# Fitting a nanobody to the helices of a DUF1844 protein

How can one binder satisfy both charged and oily side chains on the same surface? Burying a charge is costly without a polar partner, while a hydrophobic group gains most when shielded from water. The target here, a bacterial DUF1844 domain-containing protein (possibly one domain of it), presents both: one helical stretch is rich in lysine and acidic residues, another in methionine and tyrosine.

Target sequence: MDAKEEVLNREKESEENSKKRESENQIPPLKMSFSLFISSLGMQALMHLGEIVNPLTNKKEQDLKQAKQTIDILEILEQKTKGNLDKDEEQMLKNLLYEVMMKYVEKNK

Starting nanobody: QVQLQESGGGLVQAGGSLRLSCAASGSDFSRDAMGWYRQAPGKQREFVAISSLRPTPYAGSVKGRFTISRDNAKNTVYLQMNSLEPEDTAVYYCNVDINGDNYWGQGTQVTVSA

Folding the sequences together gives this model.
Amino acid sequence: MDAKEEVLNREKESEENSKKRESENQIPPLKMSFSLFISSLGMQALMHLGEIVNPLTNKKEQDLKQAKQTIDILEILEQKTKGNLDKDEEQMLKNLLYEVMMKYVEKNK
Amino acid sequence: QVQLQESGGGLVQAGGSLRLSCAASGSDFSRDAMGWYRQAPGKQREFVAISSLRPTPYAGSVKGRFTISRDNAKNTVYLQMNSLEPEDTAVYYCNVDINGDNYWGQGTQVTVSA
């Protein structure tokens, strides 16, 4: 009873502190955005390429088929958003695709 | 059934040019990655260039000298090779990558003499 109540209070305090820090530092909130979405897919591709740790297993694991599938999704998104991205979004997606494609083809033997 | 046929290899002097072609059949490949790898004697096969839905990277050793292009109506990918060096001597393989499943041609020999 007391331990559960303490955990809930600490979770509430952590959330409140995070909001205060964003407001007090006048850092604009990280908006849910196309850039965030693309970054998460890029990290997924890097994980399947074995370049970063899978946070669920704590292991670097390589699955080139899933890596290619994630890269293909990013390419589809680039095509479907053509003419509809700002400069920063367009450059970020281009750079991300270049990086993950290079790693894929170097490992695809 | 996926079939790949390379052509355009041969013997050329250093500084020369060759254009490789790869005709693919058995499906519509317009949305699949197609490209070139090469294998020099005594070496592992290495990436050269790949074309997909977007212009794609080249191996560092060929950047600026080789250009990949694609004709989706003919299911054909091309590799224009300029300023050839003896180190480019290899069997060049066409590749199609369908959703992570790779298909390979038989290869075409390119030999660059000093």

All structures and outcomes here are a model's predictions, and real binding may differ. Numbering is sequential along each chain, with no antibody scheme.

At the start, the nanobody's CDR3 loop lies against target K65, K68, Q69 and Y104, while CDR2 meets target E75, E78, Y98 and M102. Framework residues contact target V105, N108 and K109. Each variant is built on the best design so far, called the template, and compared with it. Every substitution is in the binder.

## The loops along the charged helix

Problem: CDR3 residue D97 rests against target K68 and Y104 and hydrogen-bonds to the tyrosine. What does D97->L do?

Solution: Computed binding drops steeply, and the model cannot place the binder with confidence. Leucine has a similar branched shape but no hydrogen-bonding group, so it probably leaves these polar partners unsatisfied.

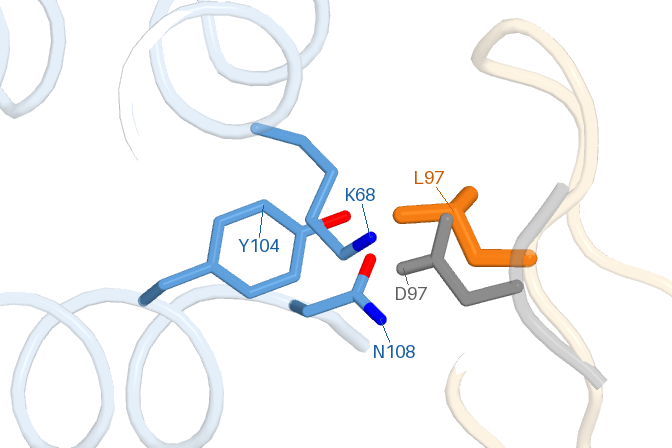
D97->L is overlaid on the template's pose near target K68, Y104 and N108, with the old side chain gray, the new one orange and target residues blue. These views use one predicted model apiece and draw its polar contacts as dashes; the text follows the consensus of the predictions, so the two can differ.

Problem: In CDR2, L53 lies against target E75. How does L53->G fare?

Solution: The modelled interface deteriorates. Glycine keeps no consistent contact, although binder P57 gains one with target M101. Even a glutamate has a hydrocarbon stem, and leucine likely helps by covering it.

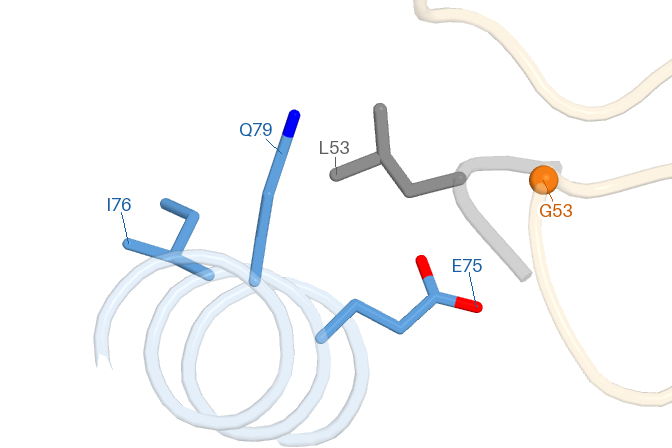
L53->G is shown with target E75, I76 and Q79.

Problem: Binder S52 hydrogen-bonds to target E75, while G100 only grazes target K65, K68 and Y104. What follows from S52->H/G100->W?

Solution: The variant is much less likely to bind, by the model. Tryptophan lies against target K65, K68 and Q69 and hydrogen-bonds to D72, but histidine hardly reaches E75. Binder D97 and N99 also lose their packing on target Y104 and Q69. The added bulk may displace existing contacts, though either substitution could be responsible.

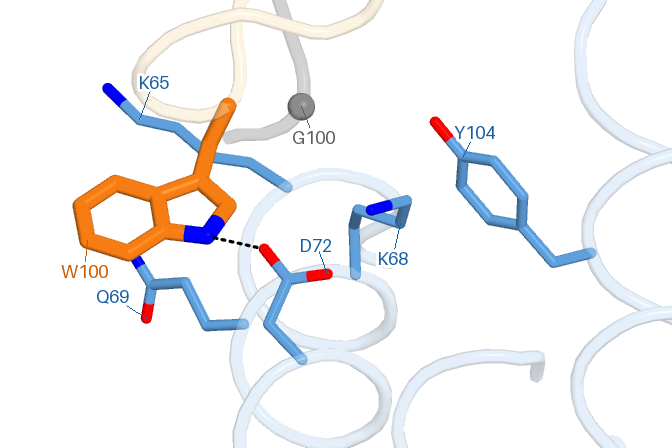
G100->W is shown with target K65, K68, Q69, D72 and Y104.

Problem: Binder Y58 just brushes target M102, and D97 contacts target K68 and Y104. Where does Y58->W/D97->Q lead?

Solution: The pair is expected to hurt badly, and no reliable pose emerges. Glutamine is longer than aspartate and uncharged, which may spoil the fit, but its effect cannot be separated from the tryptophan's.

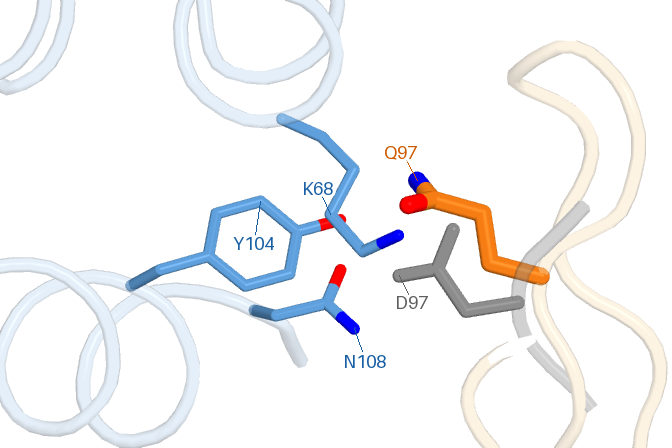
D97->Q is overlaid on the template's pose near target K68, Y104 and N108.

Problem: T56, in CDR2, has no consistent contact with the target. Does T56->I matter?

Solution: The modelled interface improves, and this variant becomes the template. Isoleucine only skims target Y98, so direct contact explains little. It may instead influence how the loop sits.

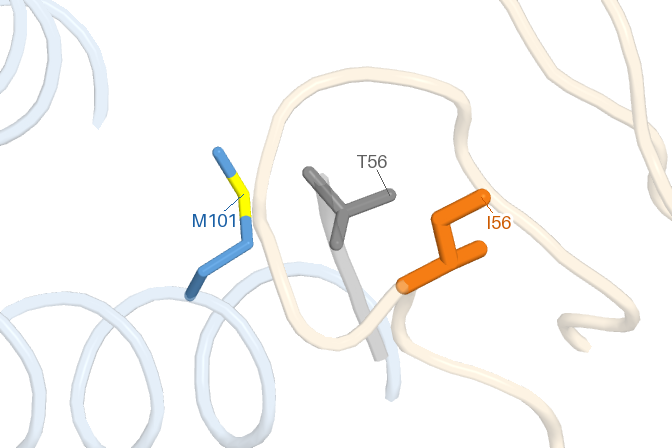
T56->I is shown with target M101.

Problem: Binder N99 rests on target Q69, and its neighbor G100 is barely in reach of K65, K68 and Y104. What comes of N99->Q/G100->Y?

Solution: Computed binding goes down. Tyrosine makes the same contacts as the earlier tryptophan, but glutamine loses hold of the target. Binder D97 gives up its packing on target Y104 and a salt bridge to K68 present in this template, and binder N102 loses a hydrogen bond to Y104. A ring at position 100 may crowd CDR3, though again it is not tested alone.

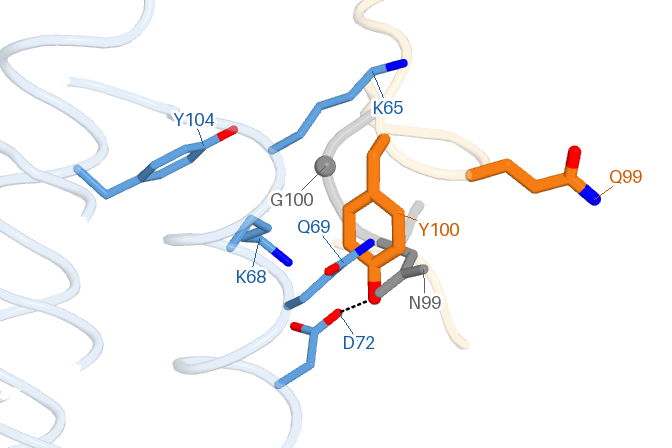
N99->Q/G100->Y is shown with target K65, K68, Q69, D72 and Y104.

## The methionine patch and the surroundings of CDR3

Problem: Binder P57 sits against target Y98. What is the effect of P57->K?

Solution: The substitution is expected to hurt. Lysine reaches target M101 and M102 as well as Y98, but binder L53 and P55 lose their contacts with M101 and Y98. Its hydrocarbon stem suits this oily patch, while its charge probably does not.

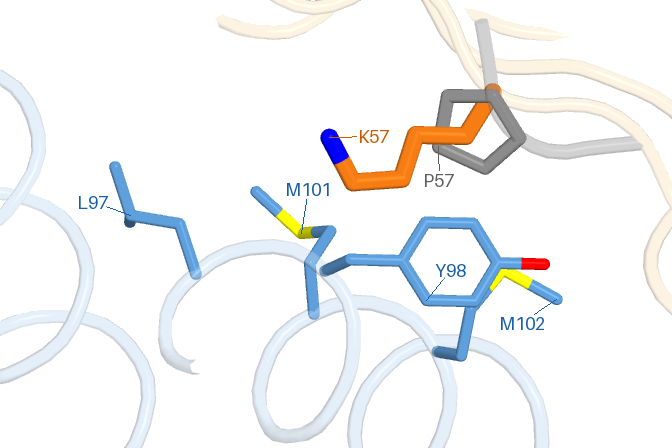
P57->K is shown with target L97, Y98, M101 and M102.

Problem: Binder N102 hydrogen-bonds to target Y104 and N108. How does the interface respond to N102->L?

Solution: By the model, this variant is less likely to bind. Leucine touches target N108 but can make neither hydrogen bond. The salt bridge from binder D97 to target K68 also goes, as do two CDR2 contacts. The amide probably helps hold CDR3 in position.

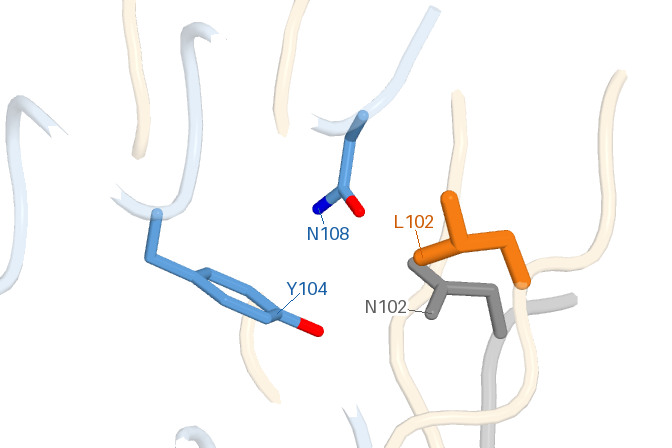
N102->L is shown with target Y104 and N108.

Problem: Binder G100 makes only glancing contacts, while D101 forms a salt bridge with target K65. What happens with G100->M/D101->N?

Solution: The modelled interface deteriorates sharply. Methionine lies against target K65, but asparagine scarcely touches it. Although binder Y37 gains packing on target N108, binder D97, N99 and N102 each lose a contact. Lost charge pairing, added bulk or both may be to blame.

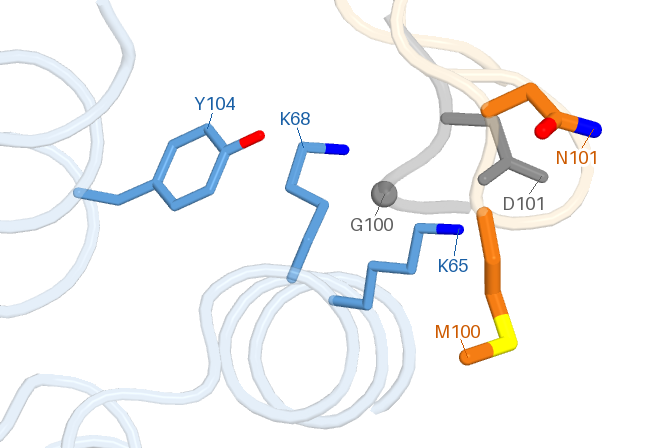
G100->M/D101->N is shown with target K65, K68 and Y104.

Problem: In CDR1, A33 grazes target K68. Binder D97 packs against K68 and Y104, with a salt bridge to the first and a hydrogen bond to the second. What does A33->K/D97->S bring?

Solution: Computed binding is essentially unchanged, so the template stays. Serine keeps only the packing on target K68, while lysine forms a salt bridge with target E75. Binder N99 trades packing on Q69 for a backbone hydrogen bond, and L53 loses its packing on E75. The new salt bridge may offset the lost one, or a small serine may simply be tolerated.

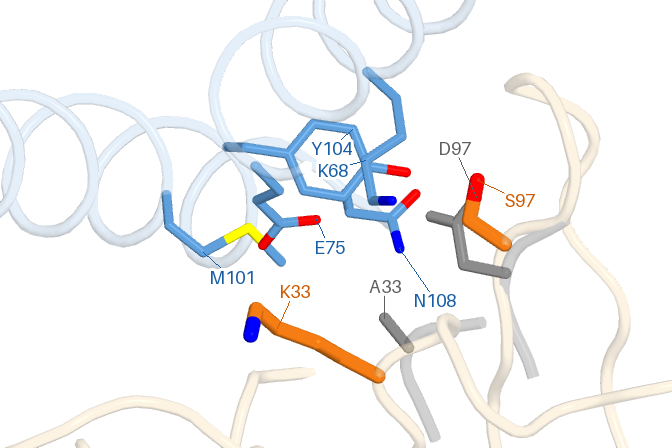
A33->K/D97->S is shown with target K68, E75, M101, Y104 and N108.

Problem: D97->N swaps an acid for an amide of nearly the same shape, at the binder position that engages target K68 and Y104. What does the model make of it?

Solution: Computed binding falls a long way, and the pose becomes uncertain. This suggests that the charge matters, at least without the accompanying changes of the serine variant.

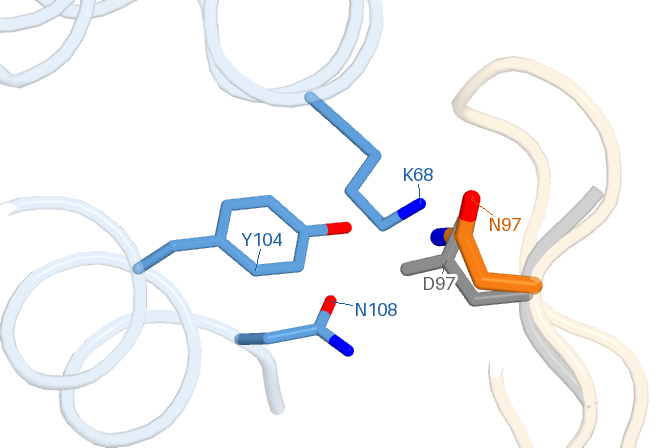
D97->N is overlaid on the template's pose near target K68, Y104 and N108.

## CDR2 between the helices

Problem: In this template, binder R54 no longer pairs with target E78 and only brushes K94, while P57 rests on target Y98. What results from R54->S/P57->L?

Solution: Computed binding goes up, and both substitutions enter the template. Serine hydrogen-bonds to target E78 and makes a backbone hydrogen bond with E75. Leucine covers target Y98, M101 and M102, as lysine did, but without a charge. Binder L53 and N99 gain hydrogen bonds to target E75 and D72, though L53 and P55 lose packing on M101 and Y98. Both new side chains seem suited to their surroundings, and neither can take sole credit.

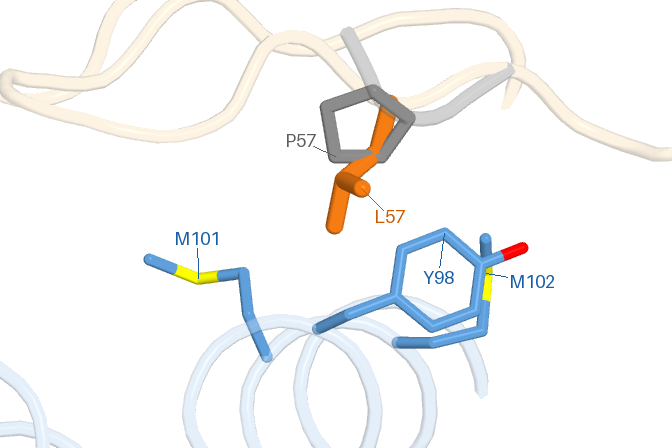
P57->L is shown with target Y98, M101 and M102.

Problem: Binder L57 now spans target Y98, M101 and M102. How does L57->D compare?

Solution: This change is expected to hurt. Aspartate keeps Y98 and M102 but misses M101. Binder I50 loses its contact with target V105, and N99 its bond to D72. As with lysine, a charge seems poorly suited to this patch.

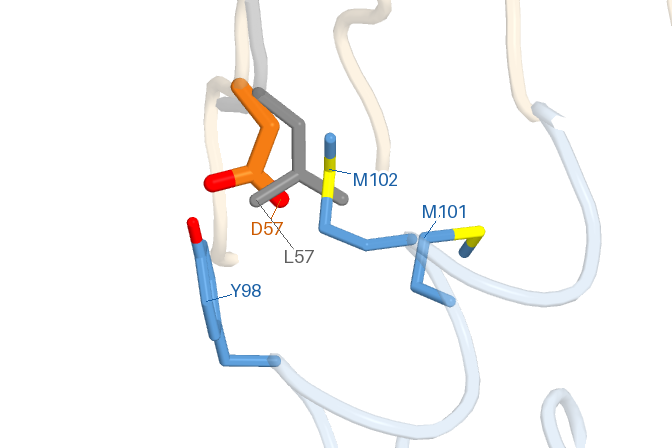
L57->D is shown with target Y98, M101 and M102.

Problem: Binder L53 lies against target E75 and Q79 and makes a backbone hydrogen bond with E75. What follows from L53->S?

Solution: The model finds the variant less likely to bind. Serine barely reaches either residue, and hydrogen bonds from binder S54 to E75 and from N99 to D72 disappear. Together with the glycine result, this suggests that the position needs bulk, even among polar neighbors.

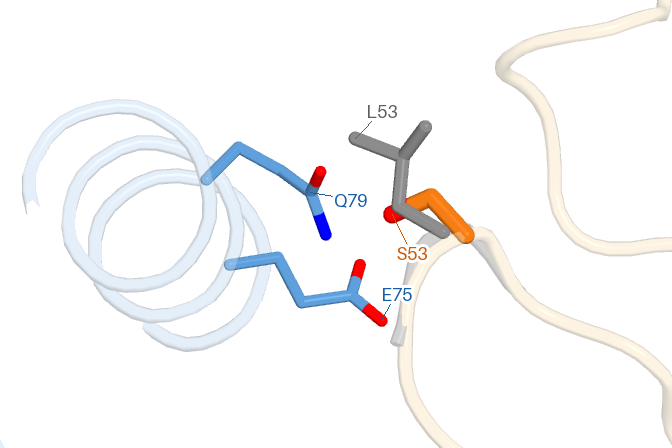
L53->S is shown with target E75 and Q79.

Problem: Binder P55 makes only light contact with target E75 and M101. What does P55->L do?

Solution: The substitution is expected to help, and it is carried forward. Leucine settles against target L97 and M101, while binder S54 shifts a hydrogen bond from target E78 to E75. Covering more of the hydrophobic patch is the likely benefit.

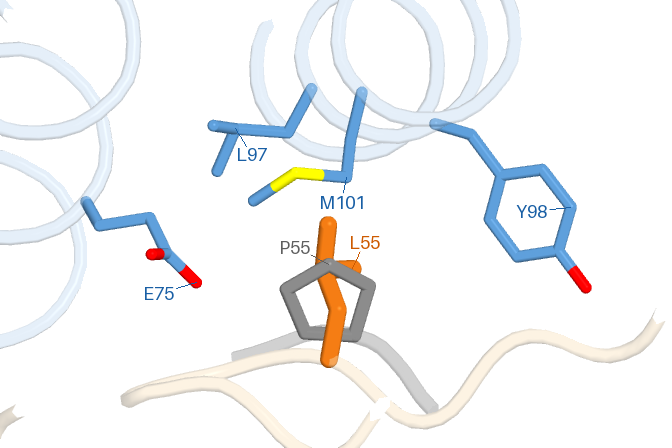
P55->L is shown with target E75, L97, Y98 and M101.

Problem: With binder L55 resting on target L97 and M101, what comes of L55->M?

Solution: The modelled interface holds about level, and leucine stays. Methionine keeps both contacts and adds target E75. Either hydrophobic side chain appears to cover the part that matters.

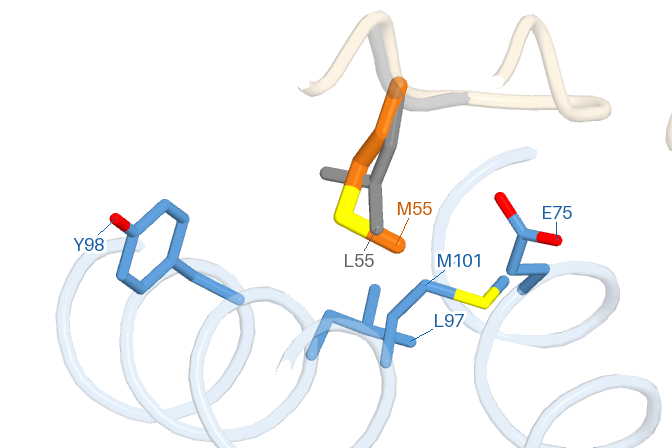
L55->M is shown with target E75, L97, Y98 and M101.

## Polar contacts and packing across the site

Problem: Binder S52 hydrogen-bonds to target E75, and binder N102 to target Y104 and N108. How does S52->Y/N102->D fare?

Solution: Computed binding plunges. Tyrosine hydrogen-bonds to target D72 and lies against E75 and M101, while aspartate forms a salt bridge with target K109. Binder Y37 moves from N108 to K109, and S54 loses its backbone bond to E75 while regaining E78. The new contacts apparently fail to repay those they replace, but the two substitutions cannot be judged separately.

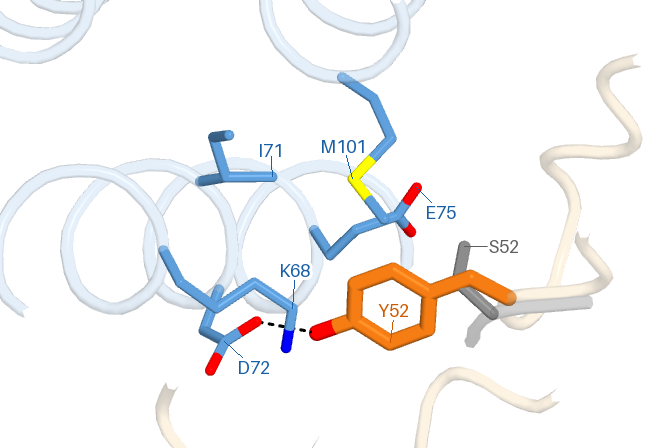
S52->Y is shown with target K68, I71, D72, E75 and M101.

Problem: Binder L57 covers target Y98, M101 and M102. What is the effect of L57->M?

Solution: By the model, the variant is about as likely to bind, so the template is kept. Methionine touches the same residues, which suggests that uncharged hydrophobic bulk matters more here than exact shape.

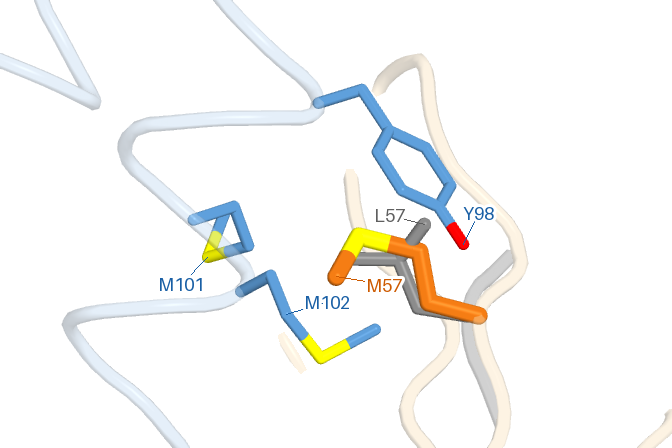
L57->M is shown with target Y98, M101 and M102.

## What this target wants

The best design carries R54->S/P55->L/T56->I/P57->L, all in CDR2. Its predicted binding is far better than that of the starting nanobody, and the model is confident of its interface.

Final nanobody: QVQLQESGGGLVQAGGSLRLSCAASGSDFSRDAMGWYRQAPGKQREFVAISSLSLILYAGSVKGRFTISRDNAKNTVYLQMNSLEPEDTAVYYCNVDINGDNYWGQGTQVTVSA

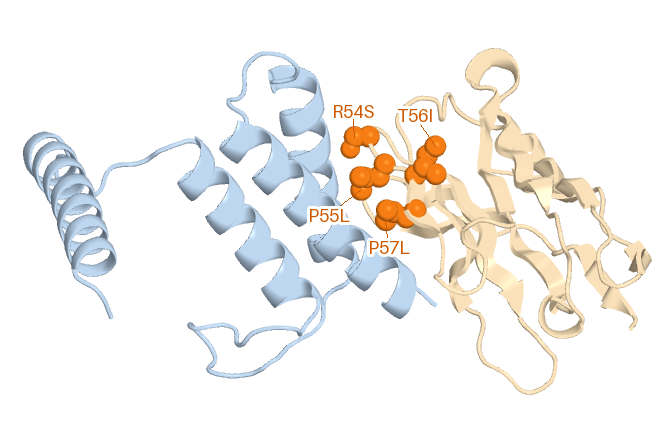
The final complex is shown with the target pale blue, the binder pale orange and the side chains that differ from the start as orange spheres.

The predictions favor leucine or methionine at binder positions 55 and 57, covering target L97, Y98, M101 and M102. Beside target E75, they favor leucine's bulk at 53, flanked by small hydrogen-bonding serines at 52 and 54, although neither serine is tested in isolation. Isoleucine is preferred to threonine at 56, for reasons the contacts leave unclear.

In CDR3, the model favors keeping the polar set: D97 against target K68 and Y104, N99 at Q69, D101 paired with K65, and N102 bonded to Y104 and N108. Binder Y37, R45, F47 and I50, never varied, complete the interface at target V105, N108 and K109.

The predictions argue against a charge at 57, a tiny residue at 53, leucine at 102, and leucine or asparagine at 97. Large side chains at 52 and 100 are also suspect, though they appear only alongside other substitutions. A new contact deserves attention only together with the contacts it displaces.